Residue replacements in a minibinder against a bacterial nucleotidyltransferase domain

The starting design is a 68-residue minibinder that lays two helices against a bacterial nucleotidyltransferase domain-containing protein. The first helix presents mostly basic side chains to the target's acidic residues, while the second covers a loop and neighbouring hydrophobic surfaces. All structures and outcomes here come from a prediction model, and real binding may differ.

Target: MKLKTFHLSNNRKDDVTKSISFVLQARPEIAFAYVFGSFTDDLPIHDVDVGVYLSDARKSPALLYALDLSDNLSRQVHIPVEVTVLNGAPSSFLYHVIKGRLLFIRDEEVYTQVVEDTVRRYLDIRPILRRSTKEAFAS

Starting design: SRERERARRRNERDVPKLIARLGRQFRKFVRRVARGESLEDQITEFLWHATQIIAEIRRLLRKLRALD

Each candidate is built on and compared with the template, the best design so far. Replaced residues always belong to the binder, and the partners they touch belong to the target.

The first candidate has serine in place of Asp14, lysine in place of Arg21, phenylalanine in place of Trp48 and tyrosine in place of His49. Asp14 grazes Leu64, Arg21 bonds to Ser70, Glu82 and the Val83 backbone, Trp48 lies across the Gly88–Pro90 loop, and His49 touches Phe93. With these in place, predicted binding is far weaker. The model finds no reliable arrangement, so new contacts are unknown. Lysine and phenylalanine may lack the hydrogen-bonding reach of the originals.

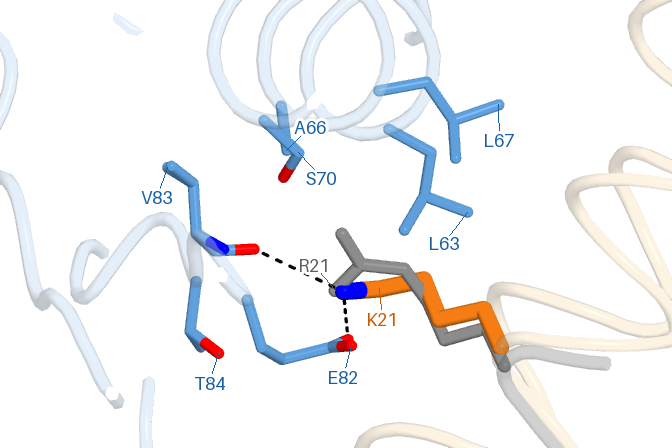
Lysine in place of Arg21 near the target's Ser70, Glu82 and Val83, with the old side chain gray, the new one orange and target residues blue. Throughout, dashed lines are the polar contacts of just the one model drawn; the discussion ignores those that don't recur across predictions.

Next come isoleucine in place of Leu18, tyrosine in place of Arg21 and tryptophan in place of Asp41. Leu18 rests against Leu63 and Leu67, Arg21 pairs with Glu82, and Asp41 touches Ser92. These replacements greatly weaken predicted binding. Ile18 trades Leu67 for Leu64, and Trp41 stays beside Ser92. Tyr21 fits against Leu63, Leu67 and Glu82 but loses arginine's polar bonds, a likely cost.

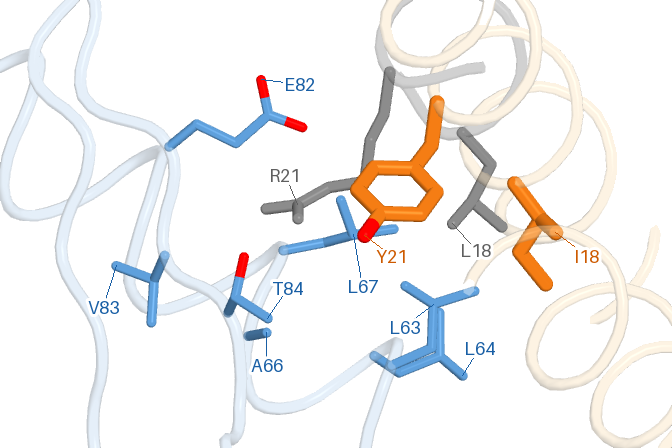
Tyrosine in place of Arg21 and isoleucine in place of Leu18, near the target's Leu63, Leu67 and Glu82.

Another candidate has methionine in place of Arg21, glutamate in place of Asp41 and aspartate in place of Glu45. Arg21 bonds to Ser70 and Glu82, Asp41 touches Ser92, and Glu45 bonds to Ser92 and the Phe93 backbone. In this variant, predicted recognition is poorer. Glu41 gains bonds to Tyr122 and Arg126, but Asp45 loses the backbone bond and Met21 touches only Leu67. The gains apparently cannot cover the losses.

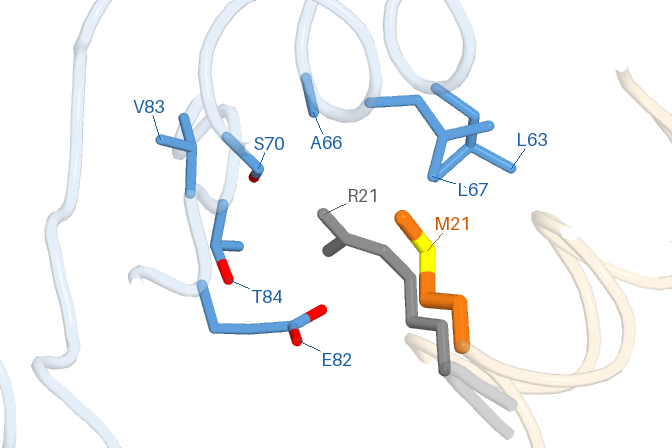
Methionine in place of Arg21, near the target's Leu67, Ser70 and Glu82.

Now take isoleucine in place of Arg24, leucine in place of Lys28 and methionine in place of Glu56. Arg24 forms a salt bridge with Glu82, Lys28 with Asp47, Asp49 and Glu82, and Glu56 lies against Leu63 and Leu64. With these in place, modelled binding is much weaker. Met56 adds Pro61, but Ile24 only skims Glu82 and Leu28 disengages. The acidic patch probably misses its positive partners.

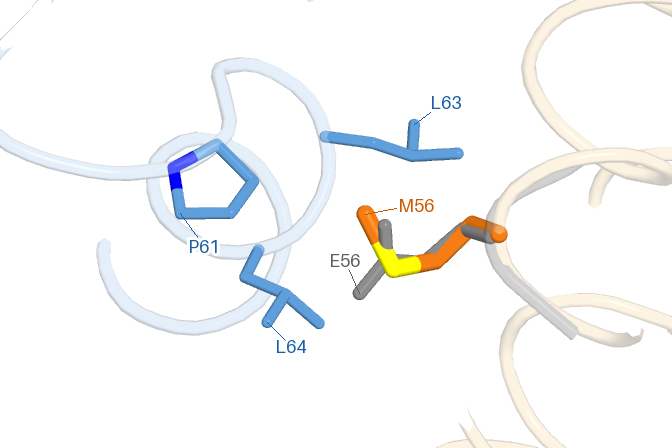
Methionine in place of Glu56, near the target's Pro61, Leu63 and Leu64.

The following candidate has histidine in place of Arg21, aspartate in place of Gln25 and asparagine in place of Trp48. Arg21 and Gln25 both bond to Glu82, and Trp48 spans Thr84, the loop and Phe93. The combination sharply weakens predicted binding. No dependable complex emerges. Aspartate could repel Glu82, and asparagine offers little of tryptophan's broad surface.

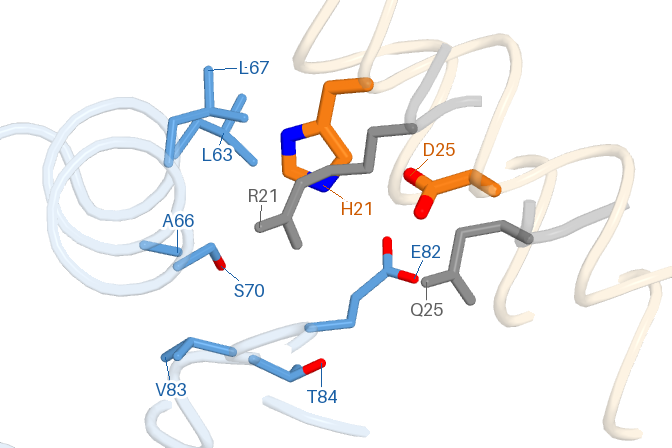
Histidine in place of Arg21 and aspartate in place of Gln25, near the target's Ser70 and Glu82.

Consider asparagine in place of Arg21, leucine in place of Arg32 and lysine in place of Arg35. Arg21 reaches Ser70, Glu82 and Val83, Arg32 hydrogen-bonds to His96, and Arg35 brushes Leu43. In this variant, predicted recognition is far poorer. Asn21 touches only Leu67, and neither Leu32 nor Lys35 holds the target. The shorter side chains probably cannot span these gaps.

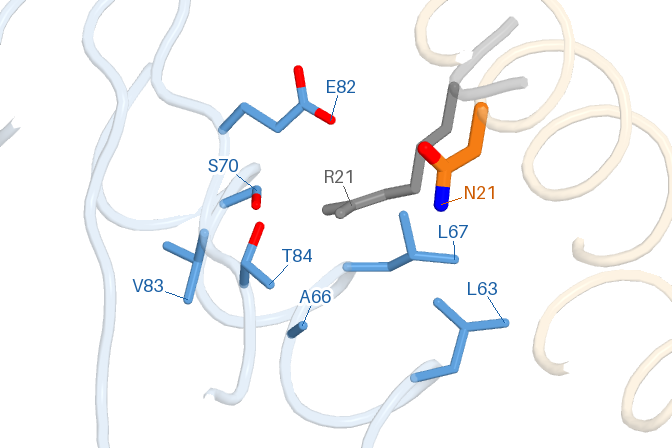
Asparagine in place of Arg21, near the target's Leu67, Ser70 and Glu82.

Methionine in place of Arg21 returns, with glutamate in place of Lys28 and glutamine in place of Arg32. The originals engage Glu82, the wider acidic patch and His96, respectively. With these in place, expected binding is far weaker. Met21 again meets only Leu67, while Glu28 and Gln32 lose contact. This fares worse than the earlier methionine candidate, perhaps because Glu28 brings negative charge toward an acidic surface.

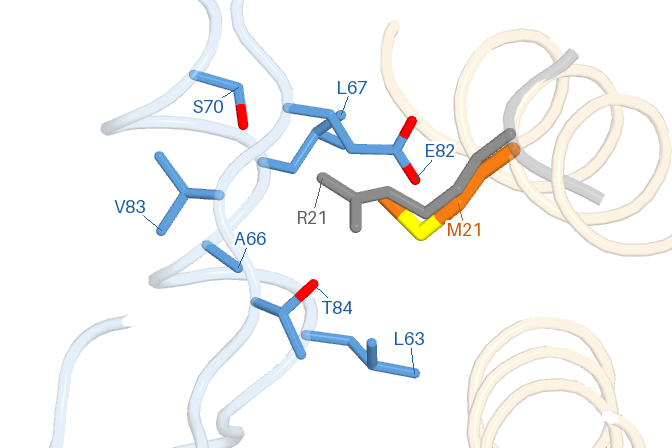
Methionine in place of Arg21, near the target's Leu67, Glu82 and Val83.

The next set is tyrosine in place of Arg21, glutamine in place of Arg24, glutamine in place of Glu45 and threonine in place of Trp48. Both arginines pair with Glu82, and Glu45 and Trp48 share Phe93. The set greatly weakens predicted binding. The binder's position becomes uncertain, plausibly because both helices give up their main footholds.

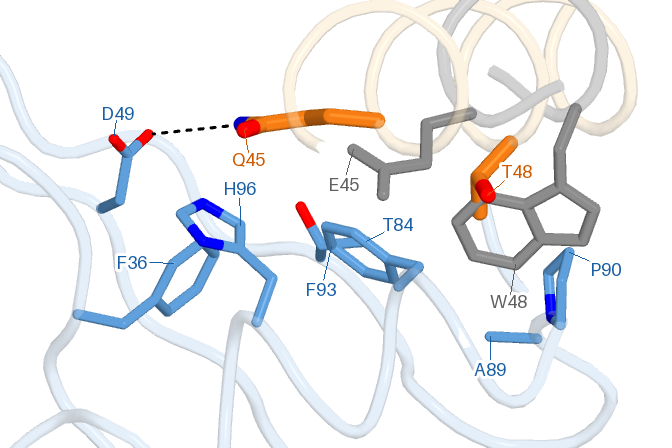
Threonine in place of Trp48 and glutamine in place of Glu45, near the target's Thr84, Pro90 and Phe93.

Then come tyrosine in place of Arg24, phenylalanine in place of Arg27 and asparagine in place of Arg31. Arg24 pairs with Glu82, Arg27 touches Leu3, and Arg31 grazes Leu3 and His46. In this variant, modelled recognition is much poorer. Tyr24 reaches Leu3 and bonds to Asp47, Phe27 keeps Leu3, and Asn31 comes away. The binder's Arg21 also loses its Ser70 bond. Aromatic contact seems a poor exchange for so much positive charge.

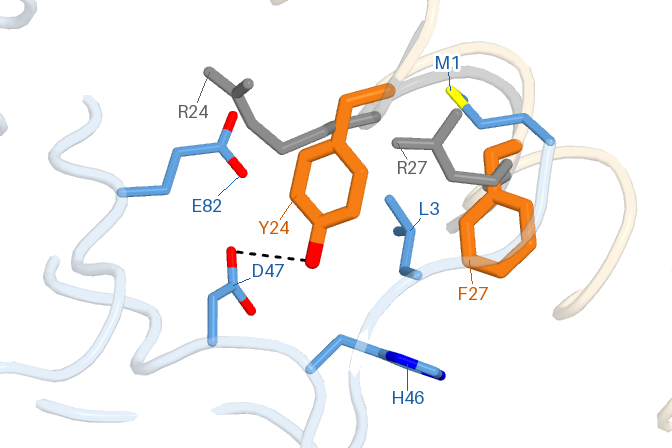
Tyrosine in place of Arg24 and phenylalanine in place of Arg27, near the target's Leu3, Asp47 and Glu82.

Another combines valine in place of Leu18, proline in place of Asp41, tyrosine in place of Glu45 and phenylalanine in place of Trp48. Leu18 touches Leu63 and Leu67, Asp41 and Glu45 meet Ser92, and Trp48 bonds to the Gly88 backbone. With these in place, predicted binding is far weaker. Val18 loses Leu67, Pro41 disengages, and Tyr45 lies against Phe93 and His96. Phe48 loses Thr84 and Gly88, as suits a smaller ring with no hydrogen-bond donor. Proline may also disturb the helix.

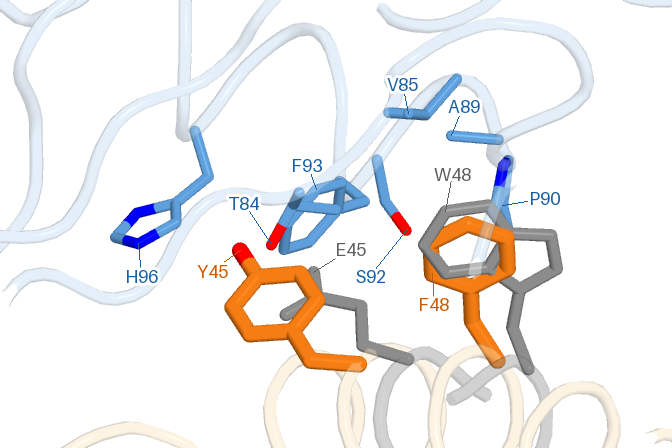
Phenylalanine in place of Trp48 and tyrosine in place of Glu45, near the target's Pro90, Phe93 and His96.

Next are arginine in place of Lys28, lysine in place of Arg31 and histidine in place of Gln52. Lys28 sits among the acids, Arg31 skims Leu3 and His46, and Gln52 skims Leu63. These replacements weaken computed binding. Lys31 and His52 remain marginal. Arg28 keeps Asp49 and Glu82 but loses Asp47, and the binder's Trp48 slips off Phe93, suggesting that shape matters alongside charge.

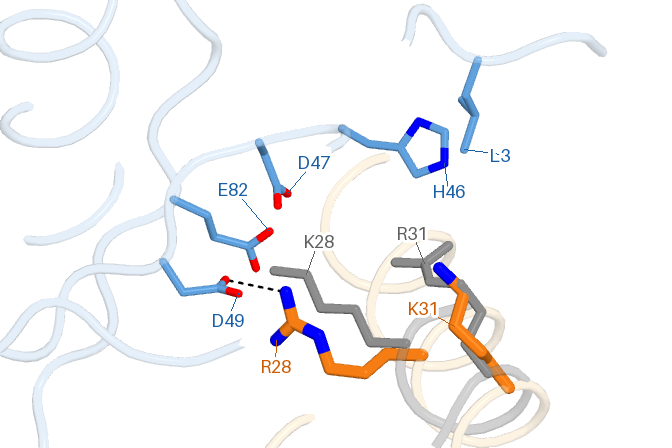
Arginine in place of Lys28 and lysine in place of Arg31, near the target's His46, Asp47, Asp49 and Glu82.

Now take glycine in place of Pro16, arginine in place of Glu40 and isoleucine in place of Glu45. Only Glu45 holds the target, bonding to Ser92 and the Phe93 backbone. In this variant, predicted recognition is better, and it becomes the template, carrying all three replacements forward. Ile45 rests against Ser92 and Phe93 without hydrogen bonds, while Gly16 and Arg40 stay off the interface. A hydrophobic neighbour may suit Phe93, and removing proline may relax the first helix, but the contributions cannot be separated.

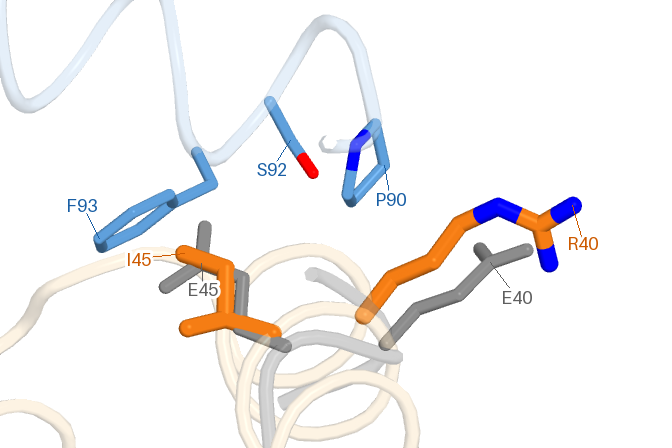
Isoleucine in place of Glu45 and arginine in place of Glu40, with the target's Pro90, Ser92 and Phe93.

On this template come methionine in place of Leu18, glutamate in place of Asp41 and phenylalanine in place of Gln52. Leu18 touches Leu63 and Leu67, Asp41 now bonds to Tyr122, and Gln52 brushes Leu63. With these in place, predicted binding is much weaker. Met18 adds Leu64, Glu41 keeps the bond, and Phe52 meets Ala62 and Leu63. Although the binder's Glu56 loses Leu64, the contacts do not explain so large a drop.

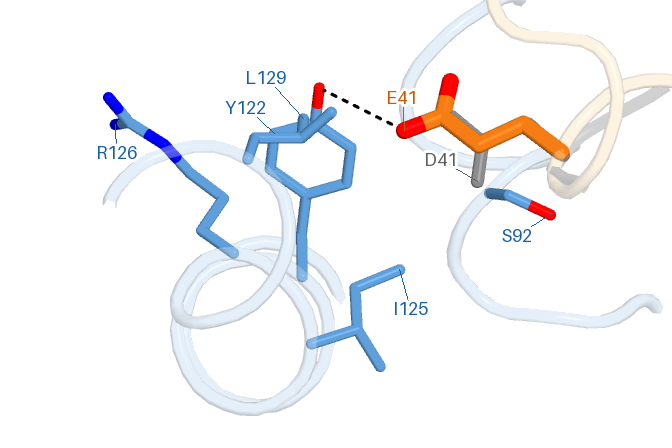
Glutamate in place of Asp41, near the target's Ser92, Tyr122 and Arg126.

The following candidate has serine in place of Asp41, valine in place of Ile53 and tyrosine in place of Arg59. Asp41 meets Ser92 and Tyr122, Ile53 touches Leu63, and Arg59 grazes Leu64. The combination weakens predicted binding. Val53 keeps Leu63, Tyr59 makes no lasting contact, and Ser41 loses the Tyr122 bond, which may contribute.

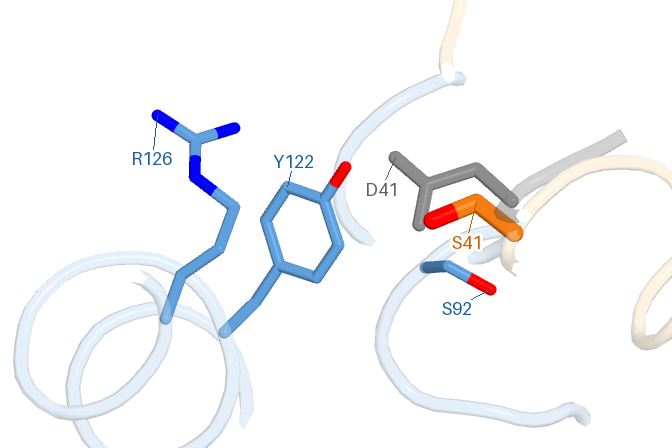
Serine in place of Asp41, near the target's Ser92 and Tyr122.

Consider arginine in place of Lys17, tyrosine in place of Arg27 and alanine in place of Lys28. Lys17 touches Leu67 and pairs with Asp71, Arg27 touches Leu3, and Lys28 bridges the acidic patch. In this variant, expected recognition is poorer. Arg17 adds bonds to Asp68 and the Leu67 backbone, and Tyr27 keeps Leu3. However, Ala28 reaches nothing and the binder's Arg32 leaves His96, losses that probably outweigh the gains.

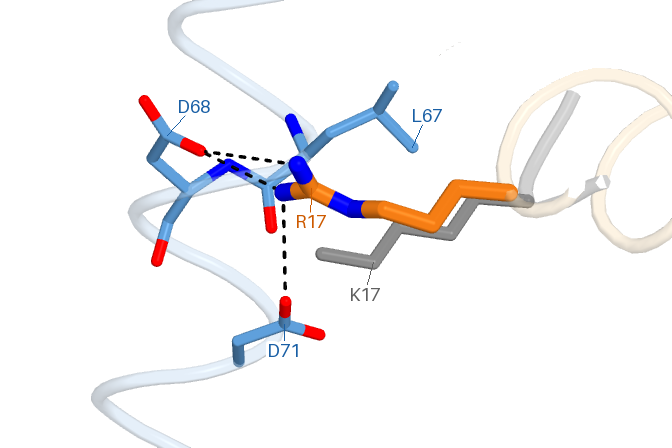
Arginine in place of Lys17, near the target's Leu67, Asp68 and Asp71.

Then come leucine in place of Lys28, glutamine in place of Arg32 and lysine in place of His49. The originals contact the acidic patch, His96 and Phe93, respectively. With these in place, modelled binding is far weaker. Lys49 keeps Phe93, but Leu28 and Gln32 both disengage. Once again, the missing salt bridges are a likely cause.

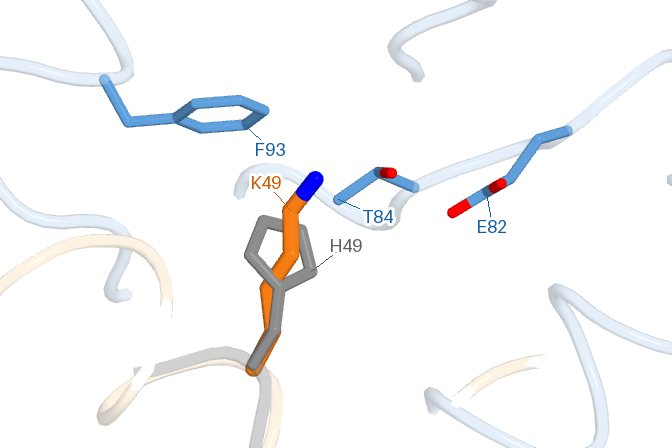
Lysine in place of His49, near the target's Glu82, Thr84 and Phe93.

Another candidate has histidine in place of Asn11, asparagine in place of Asp14, threonine in place of Ile43 and threonine in place of Glu56. Asn11 and Ile43 lie off the interface, Asp14 grazes Leu64, and Glu56 touches Leu63 and Leu64. These replacements strengthen predicted binding, and all enter the template. Asn14 settles against Leu64 and Leu67, Thr56 keeps both its leucines, and His11 and Thr43 stay clear. The binder's Arg27 loses Leu3. Neutral residues may suit this hydrophobic surface better than acids, though no replacement is tested alone.

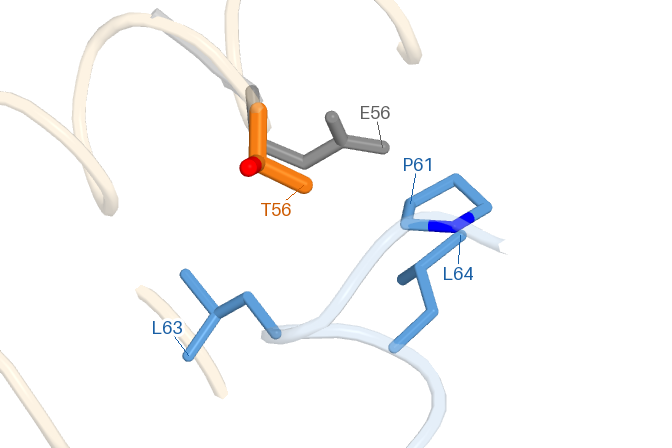
Threonine in place of Glu56, near the target's Pro61, Leu63 and Leu64.

This is the best design overall, with a confidently modelled interface and far better predicted binding than the start. It carries His11, Asn14, Gly16, Arg40, Thr43, Ile45 and Thr56.

Final design: SRERERARRRHERNVGKLIARLGRQFRKFVRRVARGESLRDQTTIFLWHATQIIATIRRLLRKLRALD

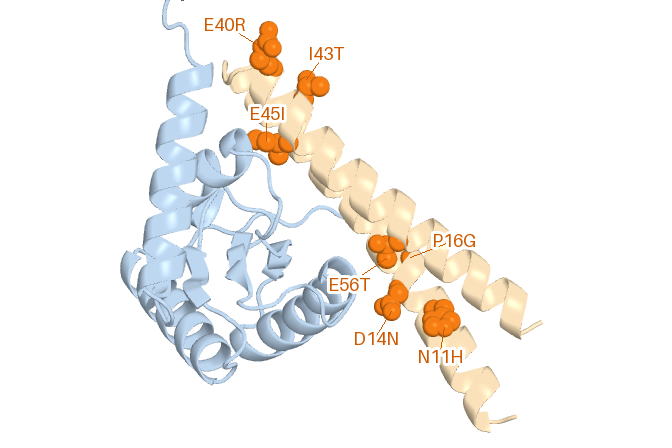
The whole final complex, with the target pale blue, the binder pale orange and side chains that differ from the start as orange spheres.

Because replacements always come in groups, advice on single positions is inference. The predictions favor long, basic side chains facing the target's Asp47, Asp49 and Glu82, especially the binder's Arg21 and Lys28, supported by Arg24 and Gln25. The binder's Lys17 pairs with Asp71, and its Arg32 reaches His96. On the second helix they favor Trp48, which covers the target's loop and bonds to the Gly88 backbone, with Ile45 and His49 beside Phe93 and Asp41 bonding to Tyr122.

Against the target's Leu63, Leu64 and Leu67, the predictions favor hydrophobic Leu18 and Ile53, flanked by neutral Asn14 and Thr56. They disfavor removing or reversing positive charge at the acidic patch and shrinking Trp48. Even swaps between lysine and arginine appear only in candidates predicted to bind less well, and extra contacts elsewhere do not appear to make up for losing these anchors.